# Designing an antibody Fv against a Desulfobacteraceae protein

The target is a SAM-dependent MTase RsmB/NOP-type domain-containing protein from unclassified Desulfobacteraceae.

Target sequence: MTGPRKAKLVELQKRTILRGYDLLKVKGTMVYATCTYHPLENEAVVDYLLKNREAELLPIETGPAGEPGLTQWQKEHYDRSLQKTVRFYPHRLDSVGFFMARIGKPG

Starting Fv, numbered sequentially along each chain (H: marks heavy, L: marks light, and target residues have no prefix): VH: EVQLVESGGGLVQPGGSLRLSCAASGFTFSIYDMVWVRQAPGKGLEWVAFISYNGRFKYYADTMKGRFTISRDNSKNTLYLQMNSLRAEDTAVYYCTREDLSPKTLGVWGQGTLVTVSS VL: DIQMTQSPSSLSASVGDRVTITCSASSSVSYLYWYQQKPGKSPKPWIYRATKLHSGVPSRFSGSGSGTDFTLTISSLQPEDFATYYCQHQGVDTDTFGQGTKVEIK

Backbone model:
């Protein structure tokens, strides 16, 4: 995916995660998931939510196959709680998700 | 009520060891990252160590690396700090703290346990 | 590690005074917090993400700044505001406190 198309996709993902969060009930939870590995579509979008809302990241129970999400990509540093997000590498697992974040709205 | 209670402080000679414990109650301990912070008498706050909710990630201040070990037992709702090779400059009140989920401040503190390292 | 330097180290002020405390980081920080500590007590969260007041903090407090330079301001100092204030950077694998600024009654 080229630069301008990637930037438009990421902006849509940011708007979508905010809208999803804003629709949550107090104490509700949601999942943000993608089928890609690029940090700009994953950790960066979740980090954007954390900077713009009072959202919580909650643990995900995945067994031994899940890897923690990135807290850094190139020059960008993401919130340390991104370690609670999960990456799956499909060649090692029979899985459809590549990245998942479990998000709570505090009461 | 949400509570953290530290124990295990005391007087120890240089080169000695101590193990601090922190008992957590009133919240689901296993989903919170935990931190040790110390404060020497009349001095400022100093971060000591961090442990993630599941114990997978552990980080230390440079001056504590190799001497201190943070750990947790989620089945006992307890945080630990093993301190080895203690020095006079380790004399401080040691606070157990909980990093809240949002905002991610150190929002819950114990009252601290005093460690005195003296000949 | 990022170094956090607070200025001044201490100050004396009267009730009603405007008080400004600064915190400078050795390199750019994304997550800057302030804590209040009274003698004999554990610290309390005060300001998060540089500018947002923690729950229960009076509106006479404000935070500002980004990058390397941050301020905590008390618009009209009250008796309960005499305390030591710490800035803190929360990084990925390190946290760093400033050395503190003690605010004393004159």
């Amino acid at each position: 995916m080229t630069g301008p198309r990637k930037a438009k996709l990421v902006e849509l993902q940011k708007r979508t995660i905010l809208r999803g969060y804003d629709l949550l009930k107090v104490k509700g939870t949601m999942v943000y998931a993608t089928c890609t590995y690029h940090p700009l579509e994953n950790e960066a979008v979740v980090d954007y939510l954390l900077k713009n809302r009072e959202a919580e990241l909650l643990p995900i129970e995945t067994g031994p196959a899940g890897e923690p999400g990135l807290t850094q990509w190139q020059k960008e540093h993401y919130d340390r709680s991104l370690q609670k997000t999960v990456r799956f590498y499909p060649h090692r697992l029979d899985s459809v998700g590549f990245f998942m974040a479990r998000i709570g709205k505090p009461g | 009520e949400v509570q953290l209670v530290e124990s295990g402080g005391g007087l120890v000679q240089p080169g000695g060891s101590l193990r601090l414990s922190c008992a957590a109650s009133g919240f689901t301990f296993s989903i919170y990252d935990m931190v040790w912070v110390r404060q020497a008498p009349g001095k400022g706050l100093e971060w000591v160590a961090f442990i993630s909710y599941n114990g997978r990630f552990k980080y230390y201040a440079d001056t504590m690396k190799g001497r201190f070990t943070i750990s947790r037992d989620n089945s006992k709702n307890t945080l630990y700090l093993q301190m080895n090779s203690l020095r006079a400059e380790d004399t401080a009140v040691y606070y157990c703290t909980r990093e809240d989920l949002s905002p991610k401040t150190l929002g819950v503190w114990g009252q601290g346990t005093l460690v005195t390292v003296s000949s | 590690d990022i170094q956090m330097t607070q200025s001044p180290s201490s100050l004396s002020a009267s009730v009603g005074d405007r008080v400004t405390i600064t915190c400078s980081a050795s390199s750019s920080v994304s997550y800057l917090y302030w804590y209040q500590q009274k003698p004999g007590k554990s610290p309390k969260p005060w300001i998060y993400r540089a500018t947002k007041l923690h729950s229960g903090v009076p509106s006479r407090f404000s935070g500002s700044g980004s990058g390397t330079d941050f301020t905590l301001t008390i618009s009209s100092l009250q008796p309960e505001d005499f305390a030591t204030y710490y800035c803190q950077h929360q990084g990925v694998d390190t946290d760093t406190f400033g050395q503190g600024t003690k605010v004393e009654i004159k």

All structures and effects on binding described here are computed, not measured.

## The heavy-chain loops and their light-chain neighbours

Design 1 changes H:phenylalanine 50 to isoleucine in CDR-H2 and H:lysine 104 to tyrosine in CDR-H3. It ranks far worse than the start. Originally, H:Phe50 lies against the target's Arg80, while H:Lys104 forms a salt bridge with Asp79 and touches Ser81. The variant cannot be placed reliably on the target. Losing either the aromatic face or the positive charge could be responsible.

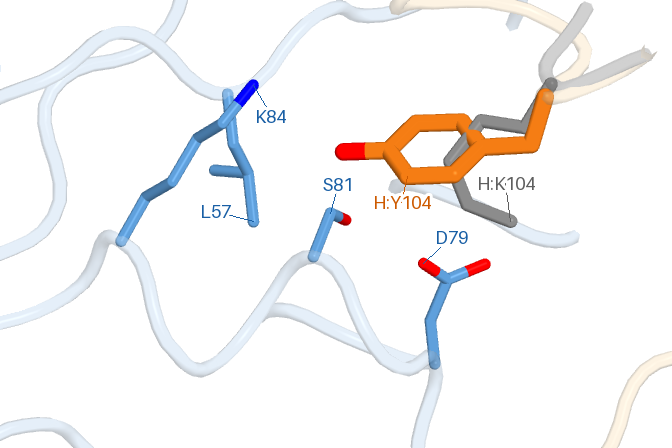
H:lysine 104 to tyrosine, overlaid on the earlier pose, with the old side chain gray, the new one orange, and target residues including Asp79 and Ser81 blue. Each close-up shows one of several predicted models, with close polar atoms joined by dashes; the text follows the consensus of the predictions, so the two can differ.

Design 2 changes H:phenylalanine 50 to glutamine and, in CDR-L2, L:arginine 49 to tyrosine. This pair is expected to give a much weaker binder. In the starting Fv, L:Arg49 makes a hydrogen bond to the Leu50 backbone and a salt bridge with Glu54. Tyrosine cannot supply that charge, and glutamine offers Arg80 no ring. With no dependable model of the complex, the new contacts are unknown.

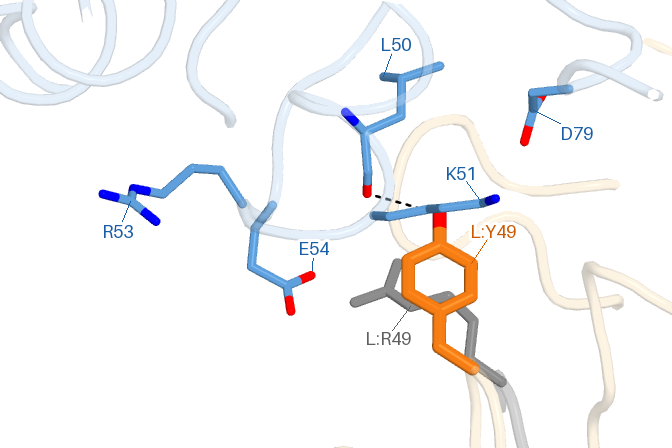
L:arginine 49 to tyrosine, near the target's Leu50, Lys51 and Glu54.

Design 3 changes H:proline 103 to lysine in CDR-H3, and it ranks better. Both side chains only graze Glu54. Nearby, H:Ser102 trades its hydrogen bond to the Glu54 backbone for packing against that residue, and H:Lys104 loses its close fit with Asp79 and Ser81 but keeps its salt bridge. These contacts do not explain the gain, though a freer backbone or a positive charge near acidic residues may help. This design becomes the current lead.

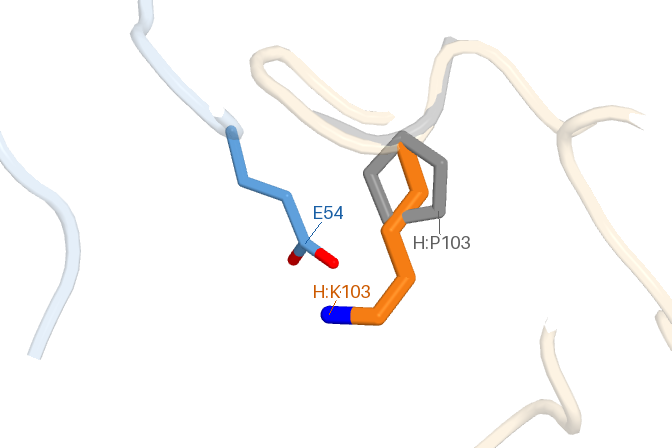
H:proline 103 to lysine, beside the target's Glu54.

Design 4 combines H:glutamate 99 to proline in CDR-H3 with L:arginine 49 to valine. It ranks worse than the current lead. The salt bridge from H:Glu99 to Arg80 disappears, as does the hydrogen bond from L:Arg49 to Leu50, and neither nonpolar replacement keeps a lasting contact. Gains elsewhere, including a hydrogen bond from the L:Val92 backbone to Arg80, apparently fail to compensate.

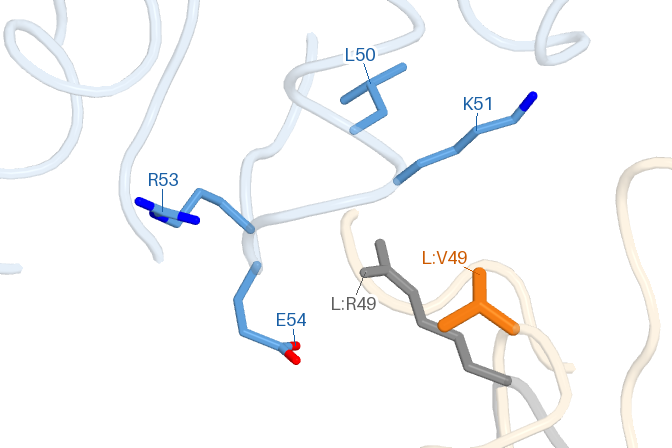
L:arginine 49 to valine, with the target's Leu50, Lys51, Arg53 and Glu54.

Design 5 changes H:leucine 101 to glutamine in CDR-H3 and L:tyrosine 48 to histidine in the framework. A much weaker binder is expected. Locally, little differs: H:Gln101 still rests on Glu56, and L:His48 preserves the packing and hydrogen bond with Glu54. Farther away, however, the H:Ile31 backbone loses its hydrogen bond to Lys84, and H:Arg56 loses its salt bridge with Glu67. One or both changes may shift how the whole Fv sits.

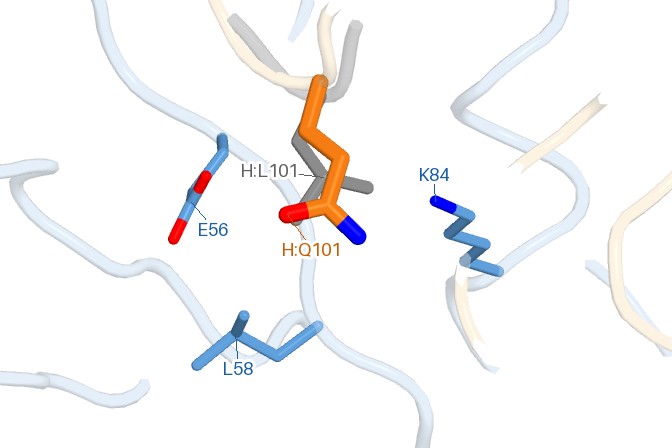
H:leucine 101 to glutamine, among the target's Glu56, Leu58 and Lys84.

Design 6 changes H:tyrosine 53 to tryptophan in CDR-H2 and L:tyrosine 31 to phenylalanine in CDR-L1. It is expected to be a stronger binder. H:Trp53 retains the contacts with Pro59 and Lys84, extends to Glu61 and hydrogen-bonds to Gln83. L:Phe31 leans on Lys51 as the tyrosine does, and H:Ser102 gains contact with Pro106. The larger indole ring is a plausible source of the improvement, although neither change is tested alone. Both carry forward.

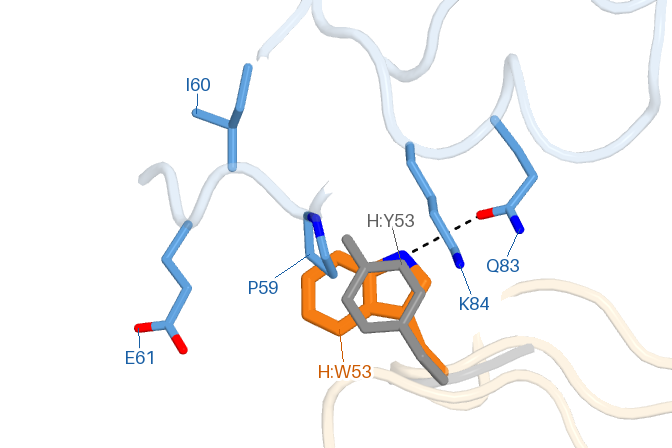
H:tyrosine 53 to tryptophan, with the target's Pro59, Glu61, Gln83 and Lys84.

## Around Arg80 and Pro106

Design 7 pairs H:phenylalanine 50 to valine with H:serine 102 to arginine in CDR-H3. It ranks far worse, and no reliable binding orientation emerges. Valine removes the ring that meets Arg80, while arginine may be too bulky where the small serine fits against Pro106. The two effects cannot be separated.

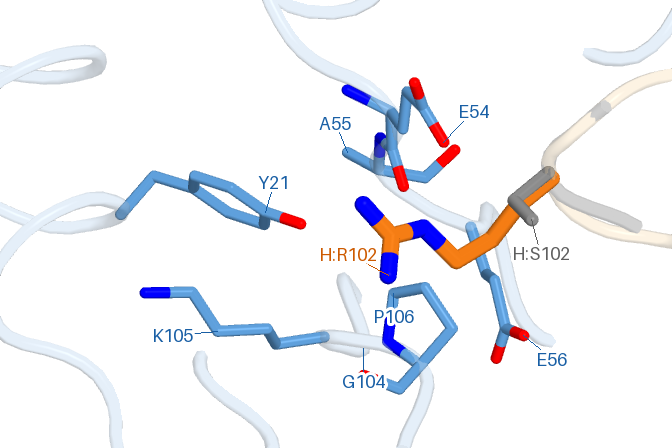
H:serine 102 to arginine, overlaid on the earlier pose near the target's Glu54, Glu56 and Pro106.

Design 8 changes H:threonine 105 to glycine in CDR-H3 and L:threonine 94 to serine in CDR-L3. The result ranks better and becomes the current lead. Neither H:Thr105 nor H:Gly105 engages the target consistently, and L:Ser94, like the threonine, only brushes Arg80. The contacts therefore offer no explanation. Removing branched side chains might let the loops settle more easily.

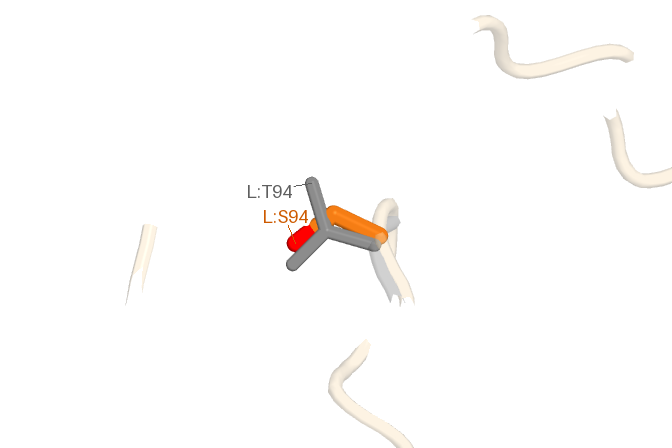
L:threonine 94 to serine, with no target residue close enough to be drawn.

Design 9, H:serine 102 to alanine, ranks about level with the current lead. Alanine fits against Glu54 and Pro106 just as serine does, which suggests that the hydroxyl contributes little here. Serine is retained.

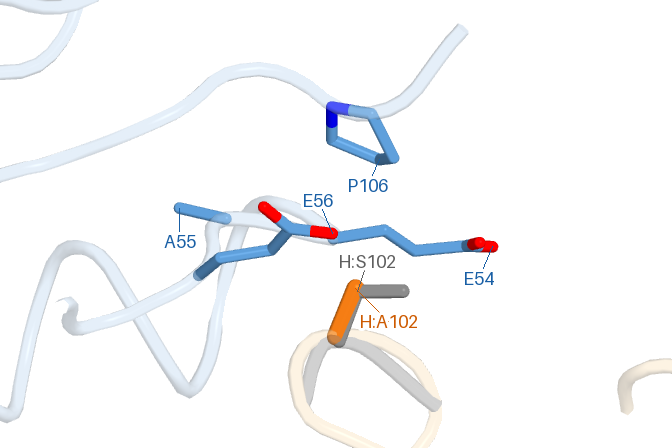
H:serine 102 to alanine, beside the target's Glu54 and Pro106.

Design 10 changes H:phenylalanine 50 to glutamate and is expected to be a much weaker binder. H:Glu50 stays against Arg80 and forms a salt bridge with it, and H:Tyr59 also comes into contact with that arginine. Yet H:Glu99 loses its own bridge to Arg80, and H:Trp53 loses both its contact with Glu61 and its hydrogen bond to Gln83. Because H:Glu99 and L:Asp95 already pair with Arg80, another carboxylate probably competes with the existing arrangement. This single change shows that position 50 matters in itself, and the poor results with isoleucine, glutamine and valine are consistent with a preference for the ring.

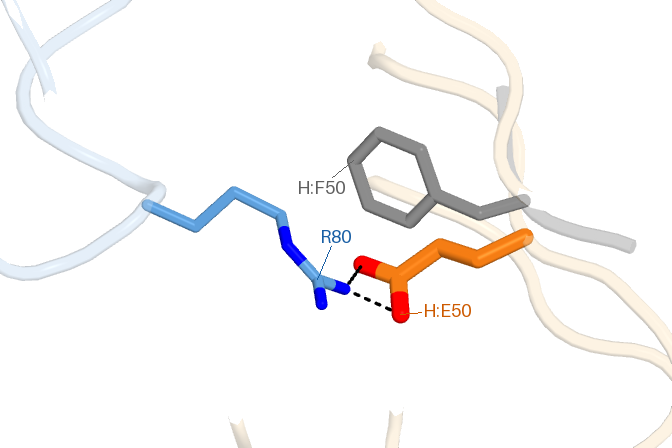
H:phenylalanine 50 to glutamate, next to the target's Arg80.

## The light-chain loops and CDR-H2

Design 11 combines H:serine 102 to alanine with L:serine 30 to aspartate in CDR-L1. Its ranking is essentially unchanged. Alanine again preserves the contacts with Glu54 and Pro106. Whereas L:Ser30 hardly reaches Lys51, L:Asp30 lies against it and forms a salt bridge. The attraction may only just repay the cost of taking both charges away from water. Neither change is kept.

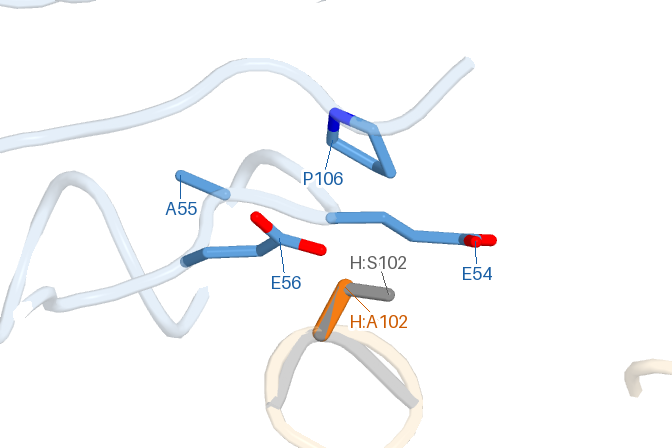
H:serine 102 to alanine, with the target's Glu54, Ala55, Glu56 and Pro106.

Design 12 changes H:tryptophan 53 to methionine and, in CDR-L3, L:valine 92 to glutamine. It ranks far worse. Methionine still meets Pro59 and Lys84 but gives up Glu61 and the hydrogen bond to Gln83. L:Gln92 replaces valine's packing against Thr71 with hydrogen bonds to Thr71 and His77, and it also rests against His77. Meanwhile, H:Asp33 loses its bond to Gln83, and L:Gln90 loses contact with Arg80. The new polar interactions seem unable to offset the disruption around Gln83 and Arg80.

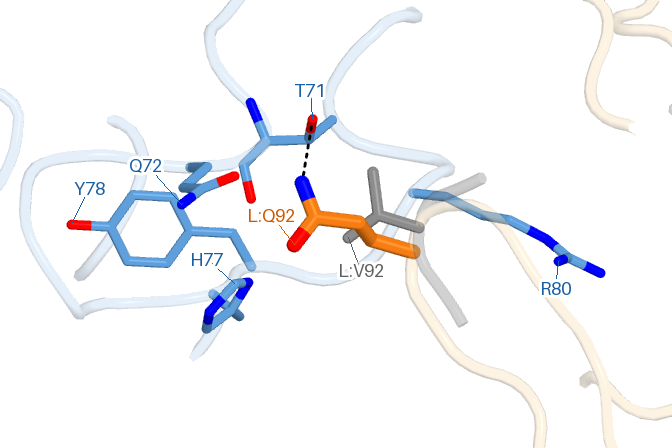
L:valine 92 to glutamine, near the target's Thr71, His77 and Arg80.

Design 13 changes L:phenylalanine 31 to isoleucine and L:arginine 49 to glycine. The prediction is a weaker binder. Isoleucine leaves Lys51 and only skims Asp79, while glycine has no side chain to reach Leu50 or Glu54. CDR-H3 gains contacts with Leu57, Asp79 and Glu54, but H:Ser102 parts from Pro106 and H:Lys104 loses its polar links to Asp79 and Ser81. These light-chain residues may thus help to position the heavy-chain loop.

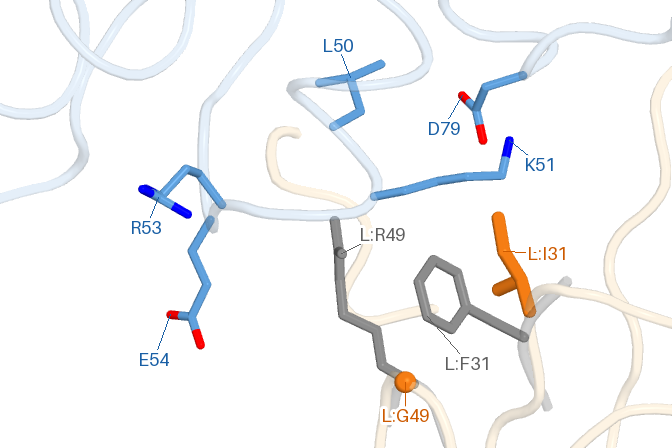
L:arginine 49 to glycine and L:phenylalanine 31 to isoleucine, with the target's Leu50, Lys51, Glu54 and Asp79.

Design 14, with L:arginine 49 to phenylalanine and L:serine 94 to glutamine, ranks worse than the current lead. L:Phe49 cannot donate a hydrogen bond to the Leu50 backbone and retains only a glancing contact with Glu54. L:Gln94 remains at the fringe of Arg80. Loss of the arginine is the likelier cause, since every design replacing it fares worse, although each also carries a second change.

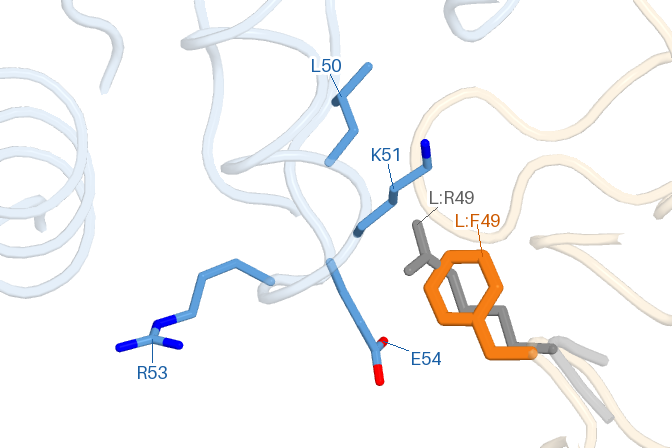
L:arginine 49 to phenylalanine, near the target's Leu50 and Glu54.

Design 15 changes H:arginine 56 to lysine in CDR-H2, and predicted binding stays about the same. Lysine keeps the contact with Pro68 but loses the salt bridge with Glu67. That bridge appears dispensable when a long, positively charged side chain still covers Pro68. The change is not adopted.

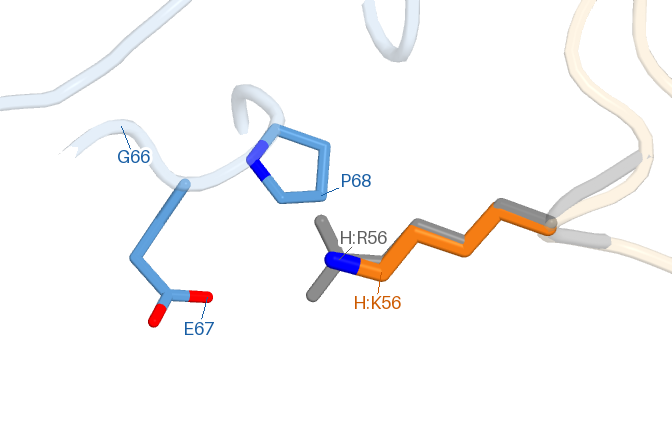
H:arginine 56 to lysine, beside the target's Gly66, Glu67 and Pro68.

## The whole interface

Design 8 is the best overall and ranks far better than the start, with a confidently predicted interface. It differs from the starting Fv at H:Trp53, H:Lys103, H:Gly105, L:Phe31 and L:Ser94.

Its sequence is: VH: EVQLVESGGGLVQPGGSLRLSCAASGFTFSIYDMVWVRQAPGKGLEWVAFISWNGRFKYYADTMKGRFTISRDNSKNTLYLQMNSLRAEDTAVYYCTREDLSKKGLGVWGQGTLVTVSS VL: DIQMTQSPSSLSASVGDRVTITCSASSSVSFLYWYQQKPGKSPKPWIYRATKLHSGVPSRFSGSGSGTDFTLTISSLQPEDFATYYCQHQGVDSDTFGQGTKVEIK

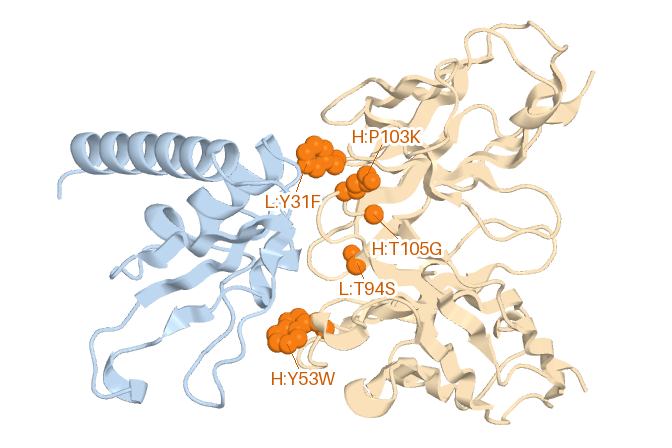
The final complex, with the target pale blue, the binder pale orange, and side chains that differ from the start shown as orange spheres.

The predictions favor a binder that surrounds Arg80 with an aromatic ring at H:Phe50 and carboxylates at H:Glu99 and L:Asp95. They also favor a large aromatic hydrogen-bond donor, H:Trp53, across Pro59, Glu61, Gln83 and Lys84. The best-ranked designs keep a positive H:Lys104 facing Asp79, a long donor at L:Arg49 for the Leu50 backbone, and a ring at L:Phe31 against Lys51, together with H:Leu101 and L:Tyr48. Apart from H:Phe50, these preferences rest on paired changes.

Within the loops, the predictions favor lysine over proline at heavy position 103, serine or alanine at heavy position 102, and the small pair H:Gly105 and L:Ser94. They argue against placing another acid at heavy position 50, removing the anchoring side chains, or gaining new polar contacts at the expense of established ones. An added salt bridge alone is no reason to expect stronger binding.